Researcher: The target is a UrcA family protein from Gammaproteobacteria.

Target sequence: MNKVVLLVASAVLSTSVMAESNLITPADISQEAQTDMYSAITDYNKCMMQNRLEYHQKGAQVANVADKTLQACEPHLDTLDEVLAANNVDDGLRQNMVKKMRSRAATKLMSAVMQSMAGQAAAAANAQVAQ

Starting minibinder: DLLAFIVFFPKAVLKFFDNHFDSDHDHDDDHHDDHHDHHDDDRDDLTAARDLKQLMKEFTKRYPPNGGHRRILLVILRQYLQLALQILAWLSRD

Here is the predicted structure of the unmutated complex.
């Protein structure tokens, strides 16, 4: 690793990974740590999906549905963040990974809730004469 | 078709979020020129919230909620906006 780092340093691309020849990425950590990382990612995605289904169609207020689900699942992202930090993954790469996972999951939640709302609107429209 | 447009508005909102939070490659590669003094506005919930409200405005201008579904459509569009604003605020926190 150290000798490979010297070669990479001479080819530094000035980017987050290539700018620092010593940057540790999620691919560089031990296989055990990678397993923990992927397990946390899987748990987060399951949590987001399961909680979305619980709030869906239950009469919950729109203002609470996304907030409750996002907050309930954050411990899994905290676990991911801790695994990466404990294995010295570059702070920028770590923070960006967690941020992107959160934004992708929140967007999928929003899409699912909007689809549910669209179905309710369609049902209400079908119950009216003016459809 | 009013129902078809309910589908299109969520797509526009999702694309808005993808552009704002998909990260750096969309904005940074395009060299977010400082011509936009509102680059700080992308971090500001008020500016992003205004952009979302403008999406709704443009949508209803193009597809006016007329007819027997008007009230249902307006309620659902308001709910979409409320949800999108909640998600935006959540993602904009540190």
């Amino acid at each position: 690793m150290n000798k490979v780092v010297l070669l990479v340093a001479s080819a530094v691309l000035s980017t987050s990974v290539m700018a620092e020849s010593n940057l540790i990425t999620p691919a560089d950590i031990s296989q055990e740590a990678q397993t923990d990382m992927y397990s946390a990612i899987t748990d987060y995605n399951k949590c987001m999906m399961q909680n979305r289904l619980e709030y869906h169609q239950k009469g919950a207020q729109v203002a609470n549905v996304a907030d409750k689900t996002l907050q309930a699942c954050e411990p899994h992202l905290d676990t991911l963040d801790e695994v990466l930090a404990a294995n010295n993954v570059d702070d920028g790469l770590r923070q960006n990974m967690v941020k992107k996972m959160r934004s992708r999951a929140a967007t999928k939640l929003m899409s699912a809730v909007m689809q549910s709302m669209a179905g309710q609107a369609a049902a209400a429209a079908n119950a009216q004469v003016a459809q | 078709d009013l129902l078809a447009f309910i589908v299109f508005f969520p797509k526009a909102v999702l694309k808005f979020f993808d552009n704002h939070f998909d990260s750096d490659h969309d904005h940074d590669d395009d060299h977010h020129d400082d011509h936009h003094d509102h680059h700080d506005d992308d971090r500001d919930d008020l500016t992003a919230a205004r952009d979302l409200k403008q999406l709704m405005k443009e949508f209803t201008k193009r597809y006016p909620p007329n007819g027997g579904h008007r009230r249902i459509l307006l309620v659902i569009l308001r709910q979409y906006l409320q949800l999108a604003l909640q998600i935006l605020a959540w993602l904009s926190r540190d």

Modeller: All structures and binding effects here are computed predictions, not experimental findings.

Researcher: How would binding shift if the binder took on L3I, D22E, Q79M and Y80N?

Modeller: It would likely weaken greatly, so the starting design remains our baseline. In binder helix 3, Y80 lies against the target's M114 and M117, while the smaller, polar N80 reaches only M114. M79 adds the target's V62, E22 gains a salt bridge to its R104, and position 3 stays off the interface. Those gains may not repay the lost aromatic ring and other lost contacts.

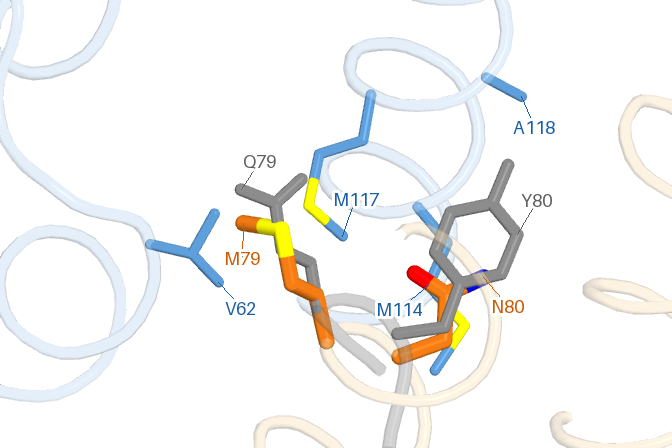
Y80N and Q79M near the target's V62, M114 and M117, with old side chains gray, new ones orange and target residues blue. Only one of the repeated predictions is pictured each time, with dashes for its possible hydrogen bonds; the text goes by what most predictions agree on, which may be fewer bonds.

Researcher: Tell me if V13N, L14H, F21K and D22E compromise binding.

Modeller: Yes, severely in the prediction, which cannot place the binder reliably. In helix 1, V13 normally meets the target's M110 and M114, L14 its T107 and S111, and F21 its S103. Making this hydrophobic face polar probably removes the incentive to bury it.

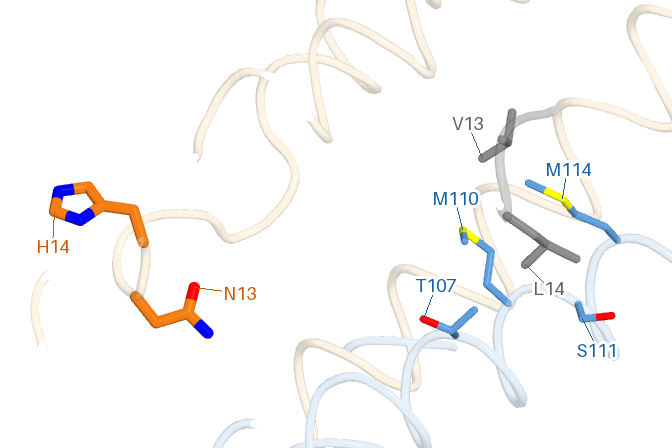
V13N and L14H overlaid on the baseline pose, near target T107, M110, S111 and M114.

Researcher: Will the target be bound less tightly after F21V, H69A, Q86V and I87V?

Modeller: Yes, much less tightly, the model predicts. V86 loses glutamine's hydrogen bonds to the target backbone at V62 and A63. V21 only grazes the target's S103, and A69 lets go of its A125. V87 keeps the target's M110 and adds A106, but shortening all these side chains plausibly loosens the fit.

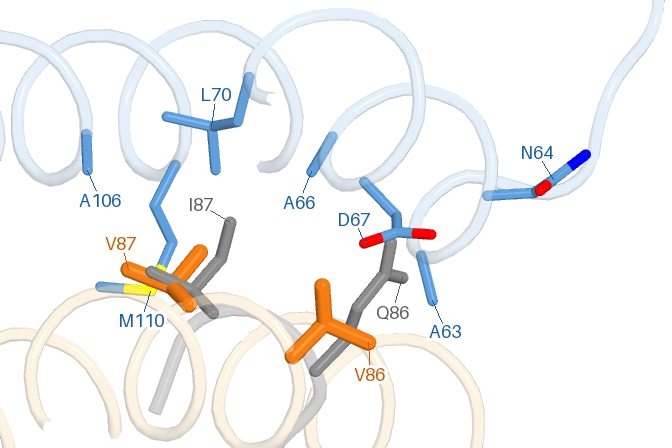
Q86V and I87V near target A63, D67, A106 and M110.

Researcher: Is the binder worse than the baseline after I6F, P10A and D24W?

Modeller: Yes, it is predicted to bind far worse, with no dependable placement. In the baseline, I6 rests on the target's A118 and P10 on M114, while loop residue D24 brushes its K100. The new rings may be too bulky, though no mutation can be blamed individually.

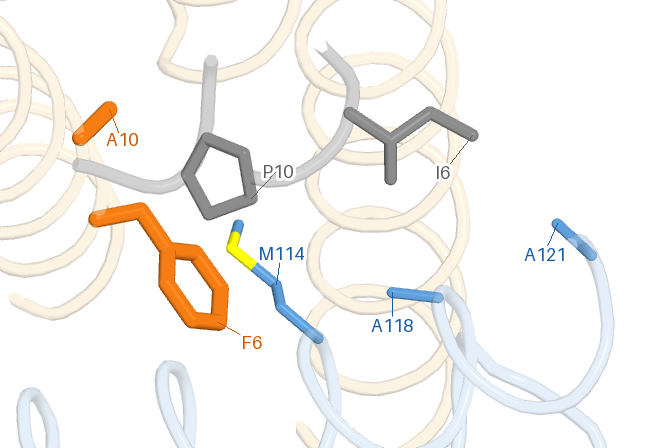
I6F and P10A overlaid on the baseline pose, near target M114, A118 and A121.

Researcher: What would L3Y, P10Y and D22Y do to binding?

Modeller: It would probably weaken sharply. Each tyrosine finds new target contacts: Y3 with A118 and A122, Y10 with Q115 as well as M114, and Y22 with R104. Yet binder V13 loses the target's M110, and I72 loses its Q128. Added bulk may disturb the existing fit.

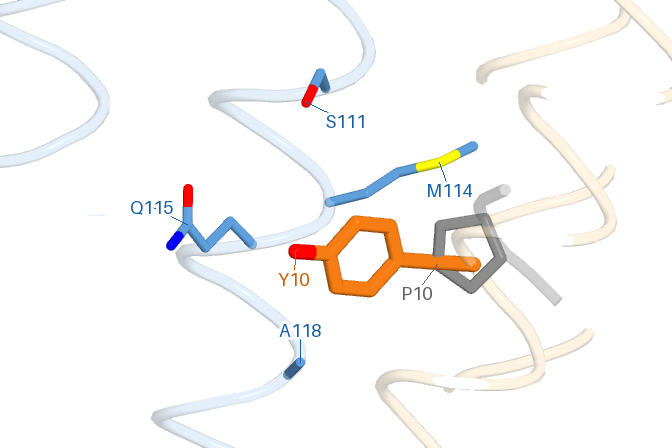
P10Y near target S111, M114, Q115 and A118.

Researcher: Tell me whether I72G, A84P and W90L compromise binding.

Modeller: Yes, predicted binding suffers badly, and the placement becomes uncertain. Glycine removes the side chain that covers the target's A121, A124, A125 and Q128. Leucine replaces the broad ring lying on its L70, Q71 and E74. Proline, lacking a backbone hydrogen bond donor, may also kink binder helix 3.

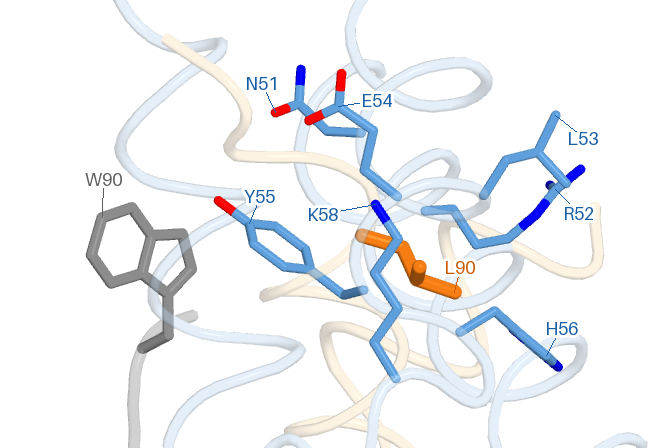
W90L overlaid on the baseline pose, with target residues N51 through H56 and K58 drawn.

Researcher: Will the target be held less tightly after V13S, L83I and W90I?

Modeller: Yes, far less tightly by prediction, with no trustworthy arrangement. Binder L83 ordinarily nestles among the target's V62, M110, V113, M114 and M117. Isoleucine branches closer to the backbone and may fit poorly there, but the mutant also gives up hydrophobic surface at 13 and the ring at 90.

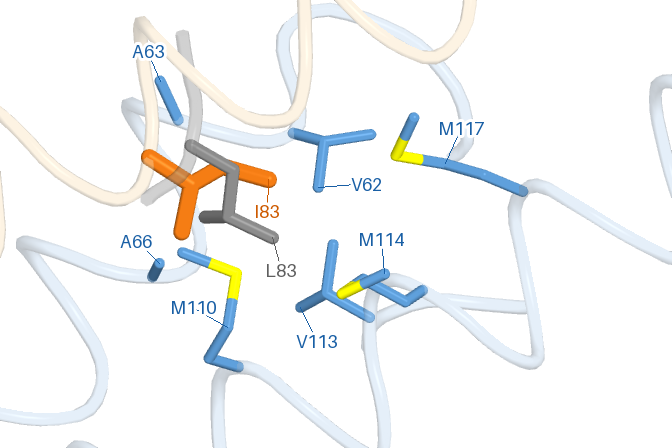
L83I near target V62, M110, V113, M114 and M117.

Researcher: Do F17V, D22Y and Y80V make a worse binder than the baseline?

Modeller: Yes, a far worse one in the model, which settles on no clear complex. Binder F17 covers the target's M110 and Y80 its M114 and M117, while D22 has no lasting contact. Methionines pack well against aromatic rings, and valines are probably too short to substitute.

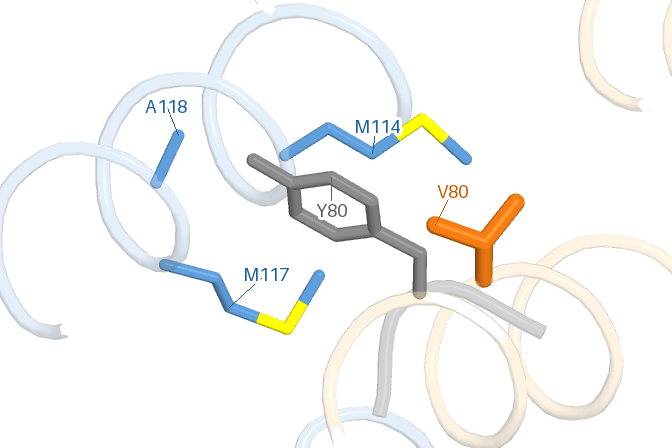
Y80V near target M114, M117 and A118.

Researcher: How would binding shift with L14I, W90F and D94N?

Modeller: It would probably strengthen, and this mutant becomes the baseline. F90 keeps the target's L70 and E74 and trades Q71 for R102. At the binder's tip, where D94 had no lasting partner, N94 lies against that same arginine and makes a backbone hydrogen bond. I14 keeps the target's S111 but loses T107, and binder S23 loses its hydrogen bond to target K100. Engaging R102 may explain the gain, though the mutations share the credit.

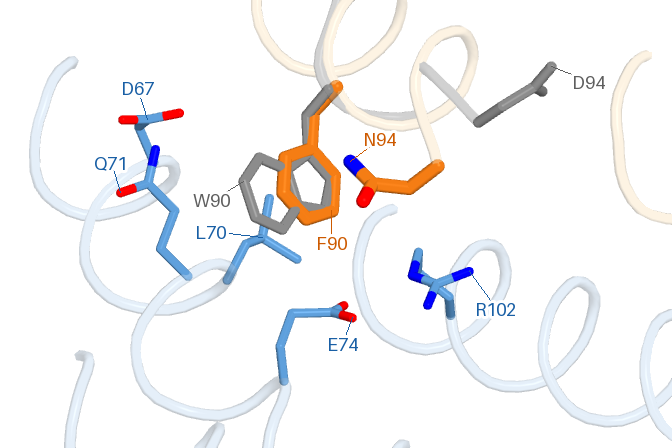
W90F and D94N near target L70, Q71, E74 and R102.

Researcher: Tell me if A12K, D18E, D42E and I76T compromise binding.

Modeller: They don't; predicted binding strengthens, so all are carried into the baseline. T76 sits against the target's A121 as isoleucine did. Position 18 still only skims its T107, and positions 12 and 42 stay off the interface. Binder I14 regains T107, but the contacts hardly explain the improvement.

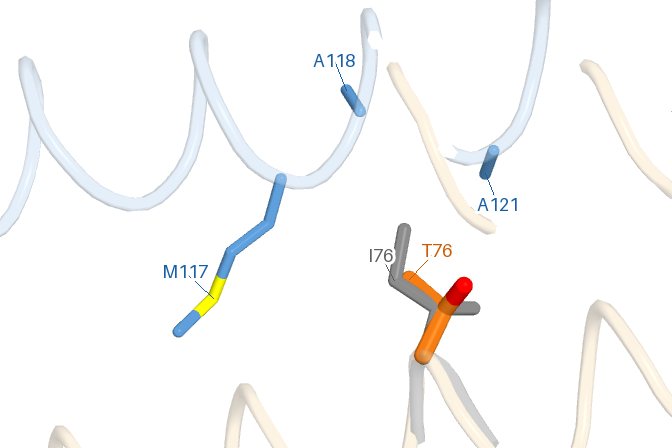
I76T near target M117, A118 and A121.

Researcher: Will the target be bound less tightly after I6L, D51K and H69A?

Modeller: No, about equally tightly in the prediction, and the baseline stays. L6 extends from the target's A118 to A121 and A122, and binder D22 gains a salt bridge to target K100. A69 gives up histidine's packing on the target's A125 and hydrogen bond to Q128. Position 51 remains away from the target. Gains and losses may cancel.

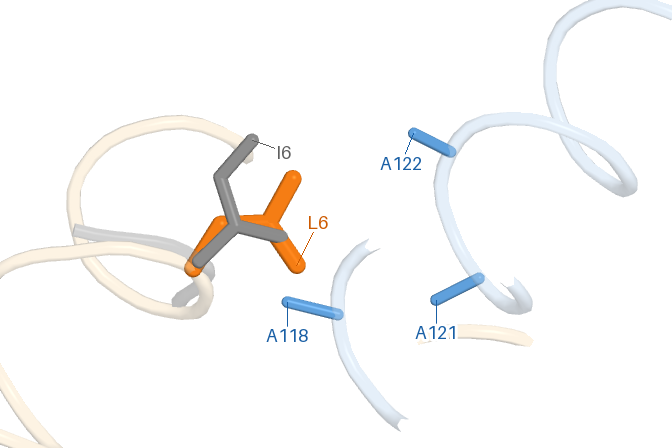
I6L near target A118, A121 and A122.

Researcher: Is the binder worse than the baseline after Q79E, Y80I and Q82D?

Modeller: Yes, it is expected to bind worse. I80 still reaches the target's M114 and M117, but E79 scarcely meets M117, and binder L83 loses it while gaining target V62. Position 82 has no lasting contact either way. A charge at 79 may suit the neighbouring methionine poorly.

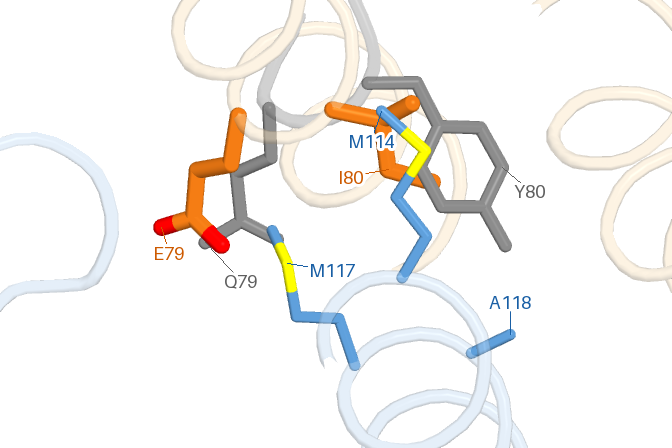
Y80I and Q79E near target M114, M117 and A118.

Researcher: How would binding respond to D22E, I72M, Y80F and F90L?

Modeller: It would likely weaken a great deal. L90 keeps the target's L70 but loses E74 and R102, and binder N94 loses its hydrogen bond to R102. M72 misses the target's Q128. E22 preserves the baseline's salt bridge to target R104, and F80 keeps tyrosine's methionine partners. I suspect the missing ring at 90, though it isn't isolated.

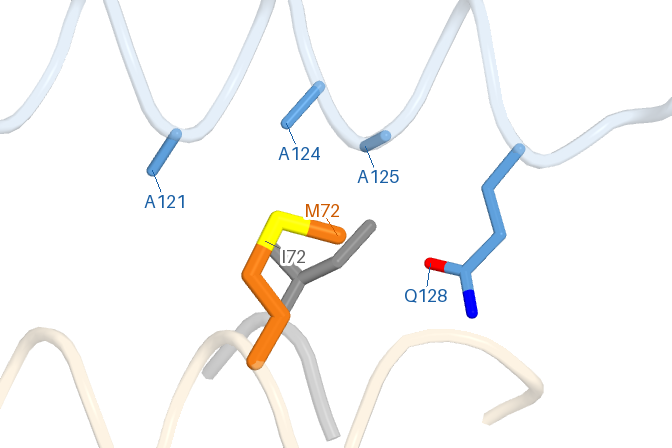
I72M near target A121, A124, A125 and Q128.

Researcher: Tell me if F17Q, G68A, Q79R and A84P compromise binding.

Modeller: Yes, heavily, according to the model, which finds no convincing docked position. The mutant replaces the ring on the target's M110 with a polar group, puts a charge beside its M117, and introduces proline into binder helix 3. Any of these could hurt. Loop residue G68 only grazes the target in the baseline.

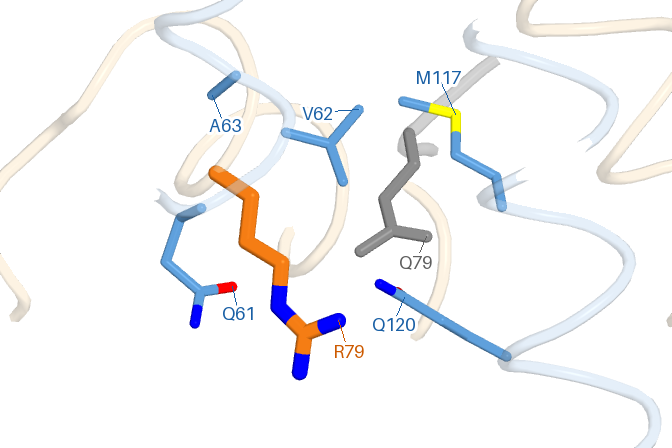
Q79R overlaid on the baseline pose, near target V62, A63, M117 and Q120.

Researcher: Will binding be looser after P10A, D30H, L77Q and Y80F?

Modeller: Yes, it is predicted to be looser. A10 still meets the target's M114, F80 keeps M114 and M117, and positions 30 and 77 stay off the interface. Binder T76 loses the target's A121, while S23 regains K100. These small shifts leave the decline largely unexplained.

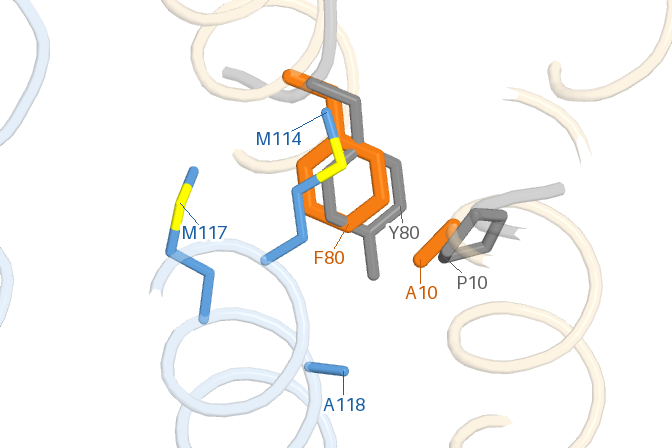
Y80F and P10A near target M114, M117 and A118.

Researcher: Do G68N, Y80W, L83W and Q86I leave a worse binder than the baseline?

Modeller: Yes, far worse by prediction, with no reliable binding mode. Binder G68 and Q86 now touch the target only lightly, but Y80 and L83 both press on its M114 and M117. Tryptophans on neighbouring helical turns probably overcrowd that patch.

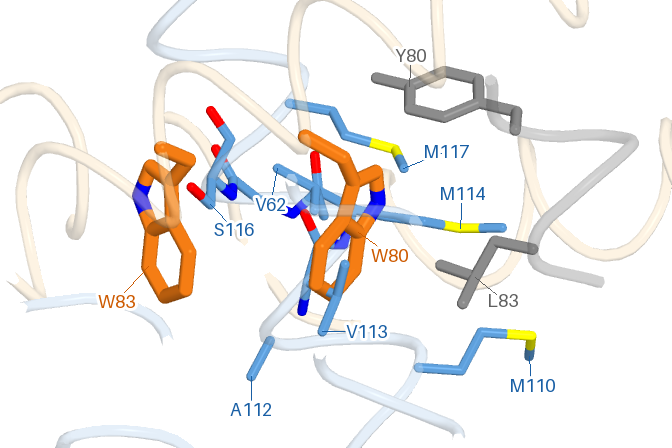
L83W and Y80W overlaid on the baseline pose, near target M110, V113, M114 and M117.

Researcher: How would binding shift with I14P, H69R, Q79I and Y80L?

Modeller: It would likely weaken greatly, and the model cannot position the binder with confidence. Proline may distort helix 1 where I14 meets the target's T107 and S111. The other mutations replace the histidine bonded to its Q128 and the side chains at 79 and 80 that cover its M117, so the cause is unresolved.

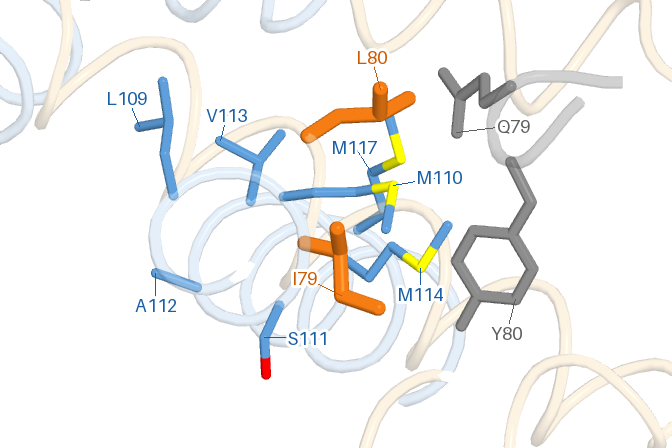
Y80L and Q79I overlaid on the baseline pose, near target M110, V113, M114 and M117.

Researcher: Tell me if D44A, N66S and A89K compromise binding.

Modeller: No, predicted binding is essentially intact, and the baseline stays. None of these positions holds a lasting target contact before or after, which probably explains the tolerance.

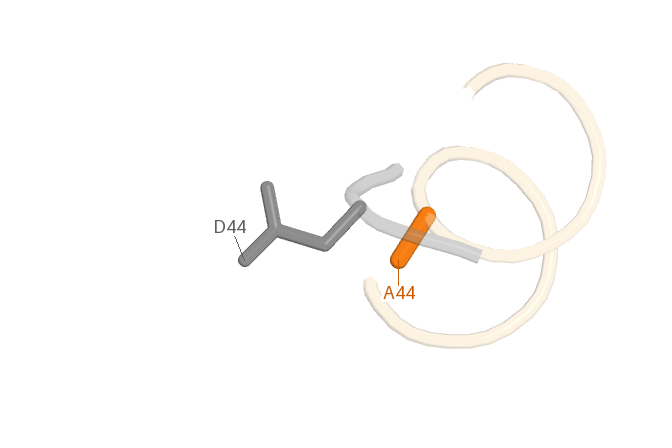
D44A, with no target residue close enough to be drawn.

Researcher: Which design comes out best overall?

Modeller: The one carrying A12K, L14I, D18E, D42E, I76T, W90F and D94N. It is predicted to bind better than the start, with a confidently modelled interface.

Final sequence: DLLAFIVFFPKKVIKFFENHFDSDHDHDDDHHDDHHDHHDDERDDLTAARDLKQLMKEFTKRYPPNGGHRRILLVTLRQYLQLALQILAFLSRN

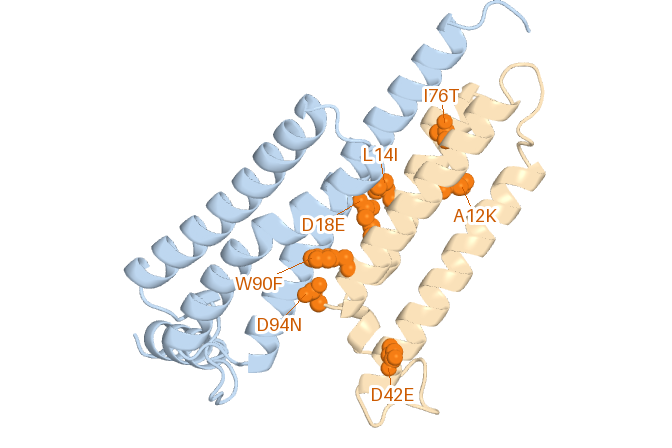
The final complex, with the target pale blue, the binder pale orange and side chains that differ from the start as orange spheres.

Researcher: What does this target want from a binder?

Modeller: The predictions favor a snug hydrophobic cover over the target's M110, M114 and M117, supplied by binder P10, V13, F17, Y80, L83 and I87, with neutral Q79 alongside. Binder I6, I72 and T76 suit the target's alanine-rich stretch from A118 to A125. Toward the other end, the predictions favor nonpolar residues at binder 14, 21 and 91, with phenylalanine at 90 and asparagine at 94 against the target's R102. Acidic binder residues at 22 and 24 pair with the target's R104 and K100, although gaining a salt bridge does not guarantee improvement.

Mutants fare poorly when they make the hydrophobic face polar, crowd it with large rings, add helical prolines, replace Y80 or remove the ring at 90. Because the mutations always come in groups, these are patterns rather than proven single-residue effects.